Side-chain changes in a minibinder designed against HypA

The target is hydrogenase maturation factor HypA from Coriobacteriia, possibly a single domain of it. The site comprises helical residues near its N-terminus, a second helical stretch and neighbouring loops, which together present both hydrophobic and acidic side chains. The binder has 93 residues and meets this surface with two helices.

Target sequence: MHEVGIVNGILDTVIRAARGAGASRAVLVTLRIGDMTEVVREALDFAWETFRDEDPFTRGCELAVEEVHPQSECLDCGEVFDHDRFHCRCPQCGGANVRLLHGRELDIASIEIETPDD

Starting binder sequence: MLAFRLSDGTIVFLRDYREANRLLREFVRRFERKERRIERLRRRGLEGERAEELRREIERLKRDLRRALRAFKRYRREMRRRGNGGEHVYFAQ

Co-folded model of the target and the binder:
Amino acid sequence: MHEVGIVNGILDTVIRAARGAGASRAVLVTLRIGDMTEVVREALDFAWETFRDEDPFTRGCELAVEEVHPQSECLDCGEVFDHDRFHCRCPQCGGANVRLLHGRELDIASIEIETPDD
Amino acid sequence: MLAFRLSDGTIVFLRDYREANRLLREFVRRFERKERRIERLRRRGLEGERAEELRREIERLKRDLRRALRAFKRYRREMRRRGNGGEHVYFAQ
Repeated sequence: MHEVGIVNGILDTVIRAARGAGASRAVLVTLRIGDMTEVVREALDFAWETFRDEDPFTRGCELAVEEVHPQSECLDCGEVFDHDRFHCRCPQCGGANVRLLHGRELDIASIEIETPDD
Repeated sequence: MLAFRLSDGTIVFLRDYREANRLLREFVRRFERKERRIERLRRRGLEGERAEELRREIERLKRDLRRALRAFKRYRREMRRRGNGGEHVYFAQ
């Protein structure tokens, strides 16, 4: 995953969406990021701080990350199970014929904005 | 491609987002290693001039990385505007 590209894409999206909603600035962006994306949090944070301050609209905007742990379904026996990034075998039947249900998310969960009020 | 001069005179070459991201991840690992060394000194009661030196090194590296990444973003924006194939070397520092 490319944290530099992710951050710049997210900031562009946030600016467009929040301006379309009549915001004066963005205050907090919450991302949903699955463990299987292999995003390095510290790199993401550094890139965020580097690029968020280049536009007055996003200057000082905070970034929150909701981690999504991997979850799969065994296609042989139907067991749904949580696992780590490195181990994906069905705990019930031992099979490796599995489908990932969660763990690759990379999207905006929410954008908190300010609006120009009197 | 971008040729960017760091504060110590080292030149890094950045052709695309993959290379810029590799630089980012490498510097973050360097920050974290130095931070861990500072924490070990603190736990041993040895926090002093050595720890301050490490903090200064971290801040210098952070400044270098920010400048390089911002320069790369400007370079990419300019290349997209011009539609160039990337056969030129752009220099910055």

All structures and outcomes here are computed, and none is measured in the laboratory. Each trial is built on and compared with the reference, the best design up to that point. Changed residues always belong to the binder, and the partners they contact belong to the target.

1. With Leu65 changed to Glu, the binder is predicted to grip the target far less well. Leu65, in helix 2, lies against target Phe46, and the variant has no reliable bound arrangement. A carboxylate is costly to bury beside an aromatic ring, which probably explains the loss. The starting design remains the reference.

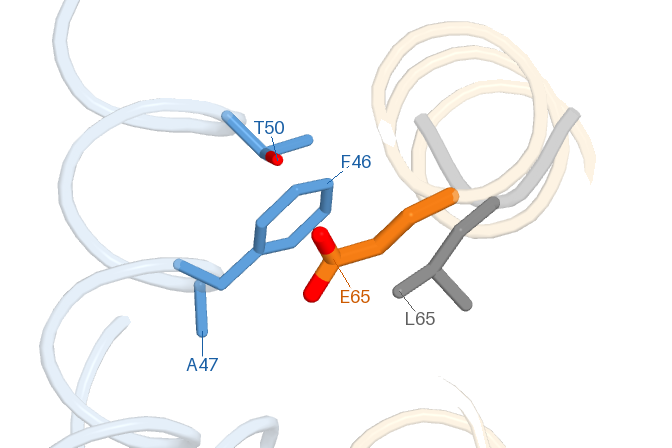
Leu65 to Glu, laid onto the earlier pose near target Phe46, Ala47 and Thr50, with the old side chain gray, the new one orange and target residues blue. The close-ups each come from a single predicted structure, whose polar contacts are dashed; a bond that most other predictions lack is treated as absent in the text.

2. If Arg25 is changed to Ala, predicted binding is much poorer. From helix 1, Arg25 forms a salt bridge with target Glu3, hydrogen-bonds to the backbone of Met1 and Glu38, and touches Val40. A methyl group offers neither that reach nor that charge, and the variant finds no dependable placement. The change is dropped.

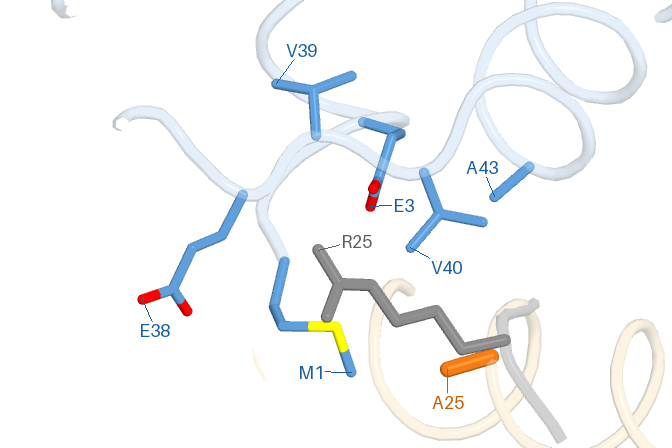
Arg25 to Ala, with target Met1, Glu3, Glu38 and Val40.

3. By the model's reckoning, the variant with Arg18 to Lys and Arg25 to Gln is a far weaker binder than the reference. Its position on the target is uncertain. Lys18 retains the charge of a helix 1 residue that only leans on target His2, whereas Gln25 cannot form the salt bridge to Glu3. The latter is the likelier cause, and neither change is kept.

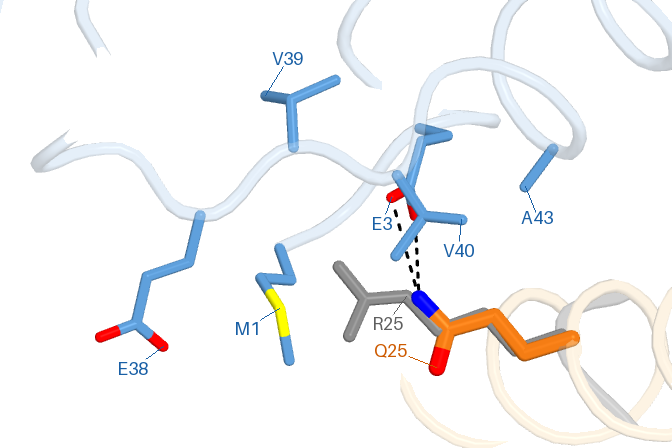
Arg25 to Gln, with target Met1, Glu3, Glu38 and Val40.

4. Changing both Arg25 and Arg70 to Met is predicted to destabilize the complex. Met25 still touches target Val40 but makes none of the arginine's polar bonds. In helix 2, Met70 lies against Thr50, Phe51 and Glu54, giving up a salt bridge to Glu54 and a hydrogen bond to the Thr50 backbone. Nonpolar contact apparently fails to replace these bonds, and both arginines stay.

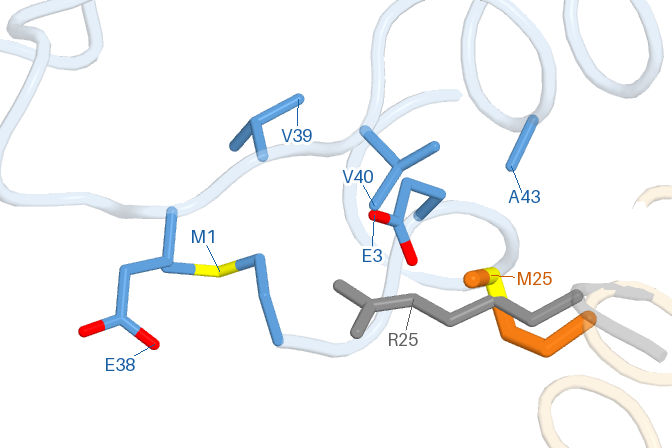
Arg25 to Met, with target Glu3, Glu38 and Val40.

5. With Asn21 to Gln and Leu65 to Glu, the modelled grip is far weaker. No trustworthy pose emerges. Asn21, in helix 1, hydrogen-bonds to target Glu3 and to the backbone of Glu3 and Val4, a geometry that a longer amide could disturb. Glu65 alone already causes a large loss, however, so Gln21 cannot be judged. Both are discarded.

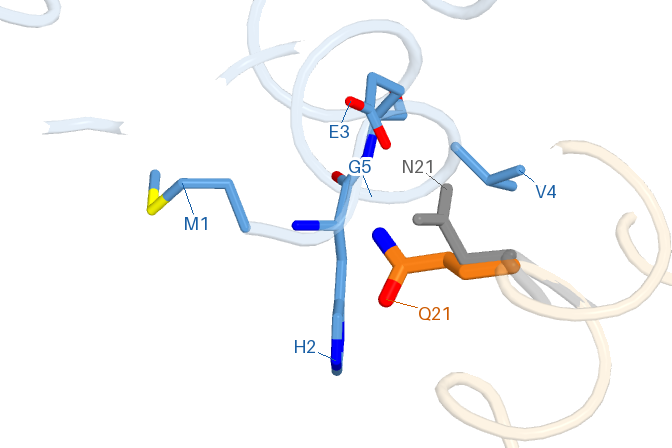
Asn21 to Gln, laid onto the earlier pose near target His2, Glu3 and Val4.

6. If Tyr17 is changed to Phe and Glu32 to Gln, binding is predicted to be better. Both sit in helix 1. Phe17 keeps the contact with target Val4 without the hydroxyl. Glu32 sits close to the like charge of target Glu42, whereas neutral Gln32 hydrogen-bonds to it. Relief of this repulsion is a plausible explanation, though neither change is tested alone. Binder Glu35 now lies near Glu42. This variant becomes the reference.

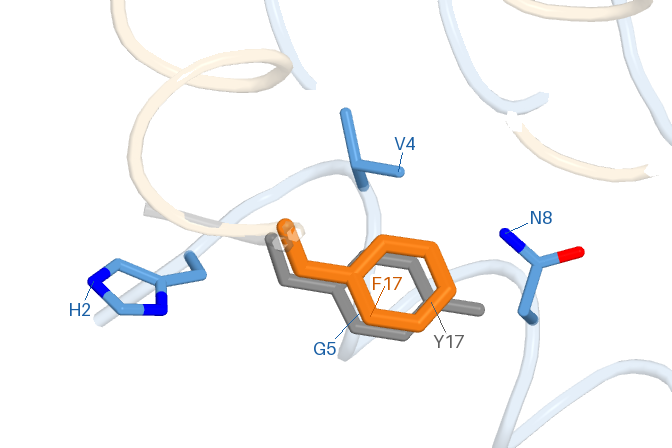
Tyr17 to Phe, with target His2, Val4, Gly5 and Asn8.

7. The model rates the variant with Asn21 to Leu and Leu69 to Asn a weaker binder than the reference. The binder adopts a different pose. Leu21 cannot hydrogen-bond through its side chain and only grazes target Met1 and Val4. In helix 2, Asn69 keeps Leu69's contact with Phe46 but loses Phe51. Each change seems mismatched to its surroundings, one polar and one aromatic, and neither is retained.

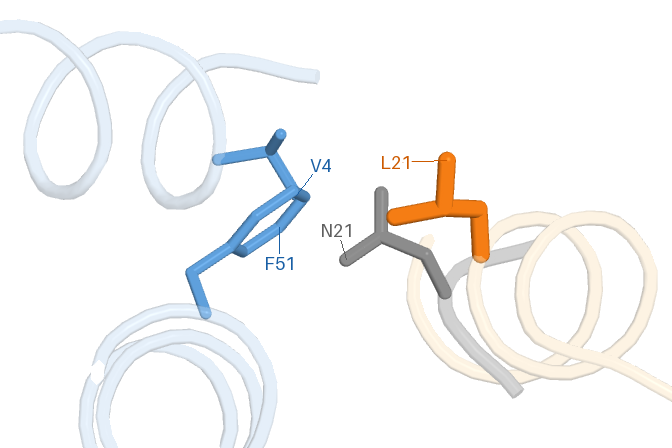
Asn21 to Leu, with the old binder laid onto the new pose and target Val4 and Phe51 drawn.

8. Changing Arg18 to Glu leaves the predicted stability of the complex about the same. The contact with target His2 disappears, and Glu18 has no lasting partner. Tolerance of a charge reversal suggests that this position is peripheral, and supports attributing the loss in trial 3 to Gln25. The reference keeps Arg18.

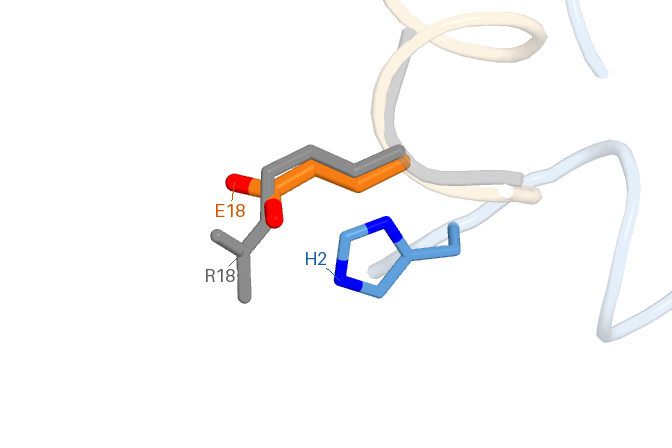
Arg18 to Glu, with target His2.

9. With Leu61 changed to Ile, the binder is expected to hold the target about as well. Neither side chain at this helix 2 position makes persistent contact with the target, so exchanging one hydrophobic isomer for another probably alters little. Leu61 stays.

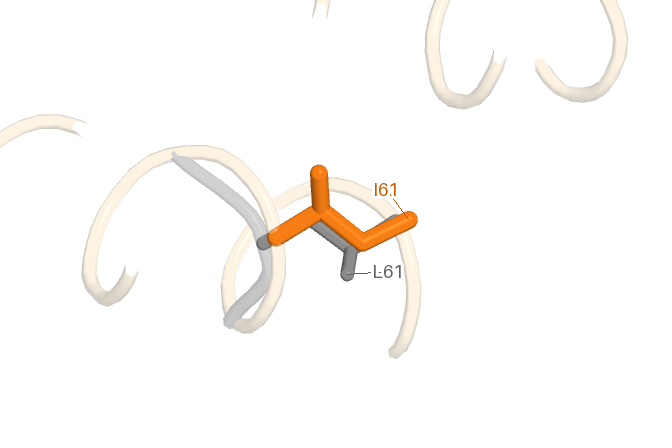
Leu61 to Ile, with no target residue close enough to be drawn.

10. If Asn21 is changed to Ser and Leu24 to Met, predicted binding is much poorer. Ser21 preserves the hydrogen bonds to the target backbone but loses the additional bond to Glu3 and the packing against Val4. In helix 1, Met24 retains Leu24's contacts with Val4, Ala43 and Phe46 and adds Ala47, while binder Val28 leaves Ala43. The fit may be subtly disturbed, but the contacts do not fully explain so large a loss. Both changes are dropped.

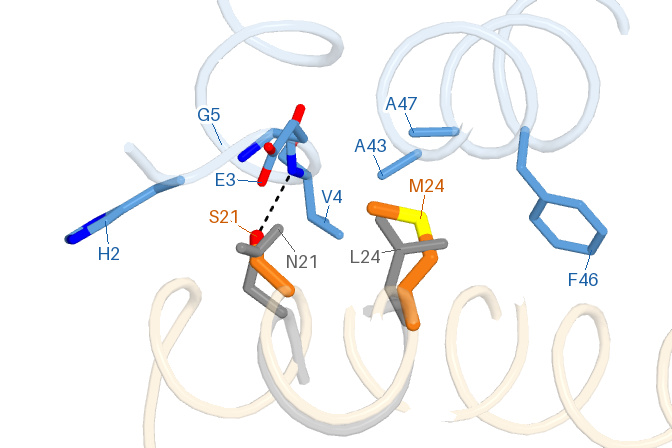
Leu24 to Met and Asn21 to Ser, with target Glu3, Val4, Ala43, Phe46 and Ala47.

11. By the model's estimate, the variant with Arg25 to Met and Leu65 to Met binds far more weakly than the reference. Met25 again touches target Val40 in place of the bonds to Glu3 and the Glu38 backbone. Met65 still meets Phe46, but neighbouring binder Arg66 no longer does. The missing polar bonds probably matter, as in trial 4, and looser packing around Phe46 may add to the cost. The reference stands.

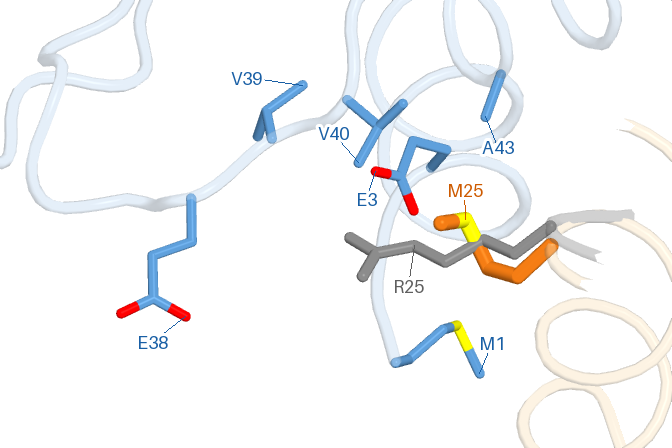
Arg25 to Met, with target Glu3, Glu38 and Val40.

12. Changing Arg66 to Ala and Leu69 to Phe is predicted to destabilize the complex greatly. In helix 2, Ala66 scarcely reaches target Phe46 and Thr50, against which the arginine rests. Phe69 keeps Phe51 but exchanges Phe46 for Val4. Binder Phe31 also leaves Phe46, and the hydrogen bonds from Gln32 and Arg70 are lost. Uncovering Phe46 may be the main cost, despite small contact gains elsewhere. Neither change is adopted.

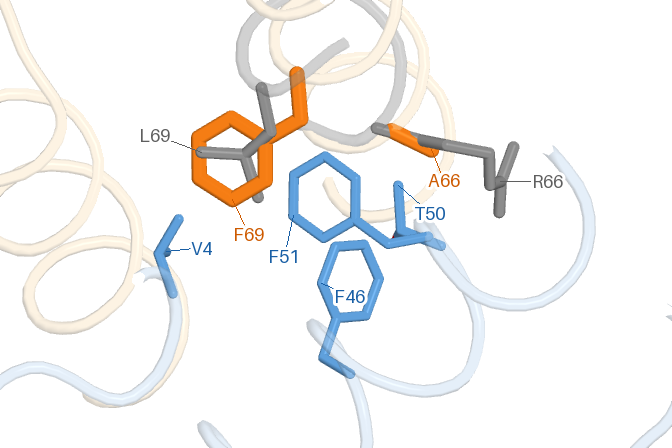
Leu69 to Phe and Arg66 to Ala, with target Val4, Phe46, Thr50 and Phe51.

13. With Arg25 to Pro and Arg66 to Leu, the computed grip is far weaker. The model cannot place the binder reliably. Proline removes the salt bridge to target Glu3 and, lacking a backbone amide hydrogen, may also distort helix 1. That could suffice, leaving the effect of Leu66 beside Phe46 and Thr50 unknown. Both arginines remain.

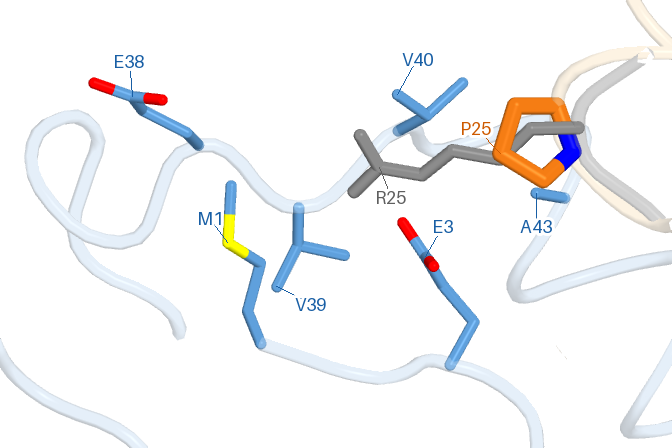
Arg25 to Pro, laid onto the earlier pose near target Glu3, Glu38 and Val40.

14. If Leu24 is changed to Phe and Gln32 to Asn, binding is expected to be much poorer. No convincing complex is modelled. Leu24 fits among target Val4, Ala43 and Phe46, where a rigid ring may be too bulky, and the shorter Asn32 may fall short of Glu42. The two effects cannot be separated, and the pair is set aside.

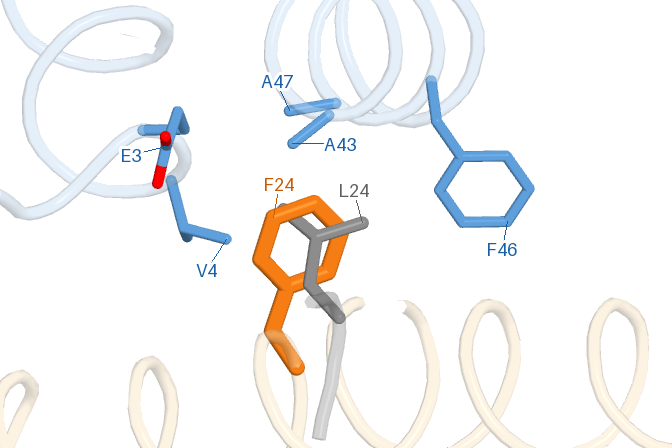
Leu24 to Phe, with target Val4, Ala43, Phe46 and Ala47.

15. In the model's assessment, the variant with Phe17 to His and Lys62 to Tyr is a far weaker binder than the reference. Its binding mode is unresolved. Histidine is a more polar partner for target Val4 than either Phe or Tyr. In helix 2, Tyr62 replaces a flexible, positive side chain beside Phe46 with a neutral ring. Either could be responsible, and neither is carried forward.

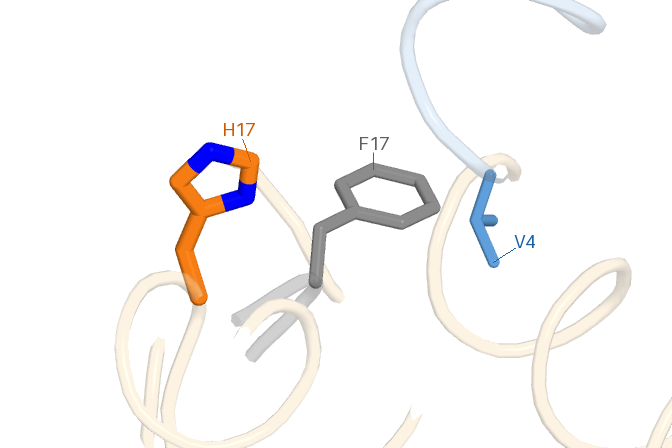
Phe17 to His, laid onto the earlier pose near target Val4.

16. Changing Lys73 to Leu is predicted to stabilize the complex. Lys73, in helix 2, touches target Phe51, hydrogen-bonds to Asn8 and forms a salt bridge with Glu54. Leu73 gives up both bonds and rests against Phe51 and Glu54. Binder Phe17 gains contact with Asn8, while Arg66 loses its contact with Thr50 and Arg70 its bond to that residue's backbone. Hydrophobic cover for Phe51 appears to outweigh these losses, perhaps because Arg70 still pairs with Glu54. This variant becomes the reference.

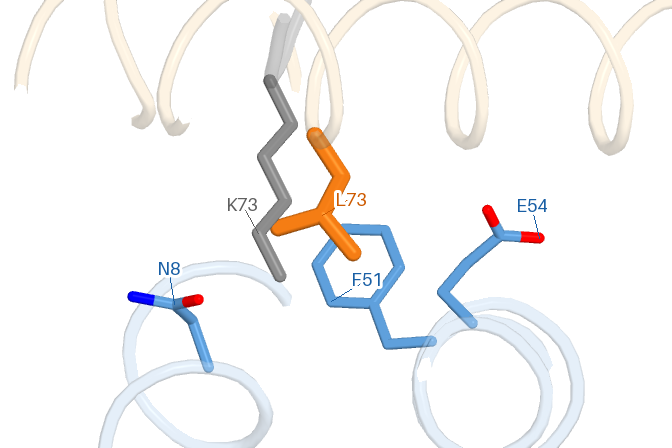
Lys73 to Leu, with target Asn8, Phe51 and Glu54.

17. With Arg25 to Glu and Lys62 to Asp, the binder is predicted to hold the target far less well. It has no well-defined position. Glu25 would face target Glu3 with a like charge, and Asp62 would put a short carboxylate beside Phe46. Two charge reversals opposite an acidic surface probably create repulsion, and both are rejected.

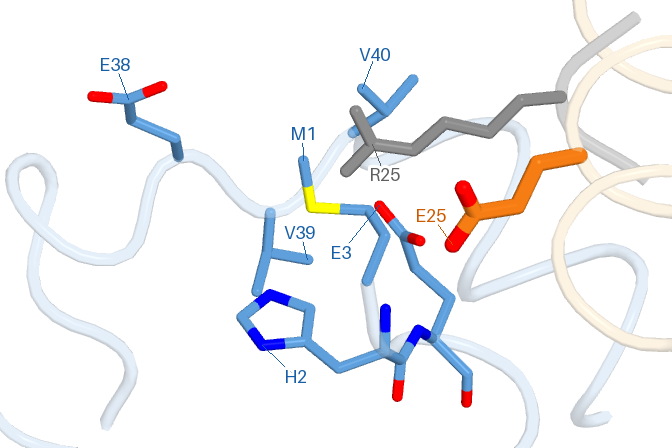
Arg25 to Glu, laid onto the earlier pose near target Glu3, Glu38 and Val40.

18. If Arg66 is changed to Ile and Arg70 to Asn, predicted binding is much poorer. The modelled placement is unreliable. Ile66 has less reach toward target Phe46, and Asn70 cannot form the salt bridge to Glu54, which may matter more now that Lys73 is gone. The individual contributions are unknown, and the reference is unchanged.

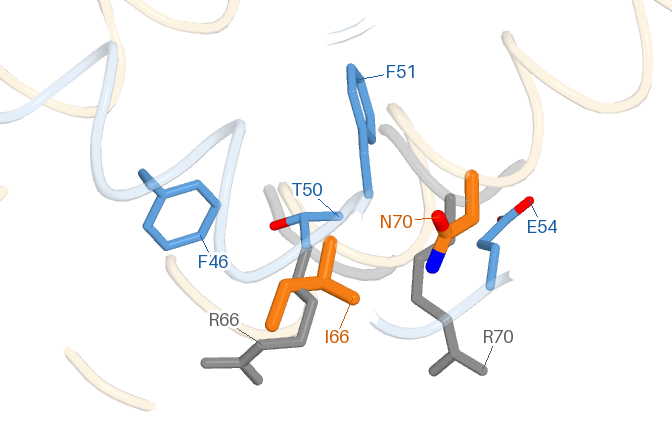
Arg70 to Asn and Arg66 to Ile, with target Phe46, Thr50, Phe51 and Glu54.

19. By the model's reckoning, the variant with Glu35 to Arg and Lys62 to Arg is a stronger binder than the reference. In helix 1, Arg35 turns a like-charge encounter with target Glu42 into a salt bridge. Arg62 preserves both the positive charge and the contact with Phe46. The new ion pair is the more evident explanation, although it is not isolated. Both changes are kept.

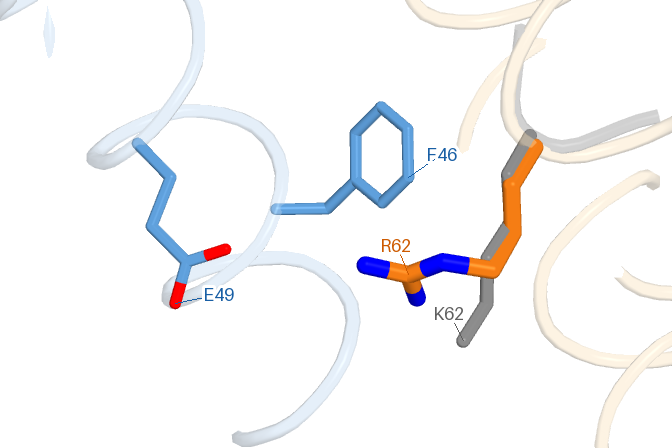
Lys62 to Arg, with target Phe46 and Glu49.

The design from trial 19 is the best overall and is predicted to bind far better than the start, with a confidently modelled interface. It carries Tyr17 to Phe, Glu32 to Gln, Glu35 to Arg, Lys62 to Arg and Lys73 to Leu.

Final binder sequence: MLAFRLSDGTIVFLRDFREANRLLREFVRRFQRKRRRIERLRRRGLEGERAEELRREIERLRRDLRRALRAFLRYRREMRRRGNGGEHVYFAQ

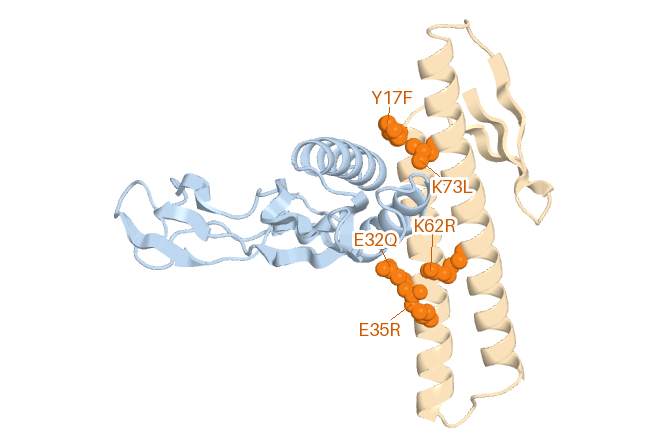
The final complex, with the target pale blue, the binder pale orange and side chains that differ from the start as orange spheres.

The predictions favor a binder that covers the target's hydrophobic patch and complements the acidic residues around it. Binder Leu24, Phe31, Leu65 and Leu69, with the long side chains of Arg62 and Arg66, surround target Phe46. Phe17 and Leu24 cover Val4, Val28 meets Ala43, and leucine is preferred to lysine at position 73 beside Phe51.

Among the polar positions, Arg25 has the clearest support: it bonds to target Glu3 and the Glu38 backbone, and every variant lacking it ranks lower. Asn21 supplies a compact amide for the backbone of Glu3 and Val4. Gln32 and Arg35 suit target Glu42, while Arg70 and Arg74 pair with Glu54. Binder positions 18 and 61 tolerate the changes tried.

The predictions disfavor acidic side chains facing target Glu3, Glu42 or Phe46. They also argue against larger residues at binder positions 24 and 69 and shorter ones at 66 and 70, although that evidence comes only from paired changes.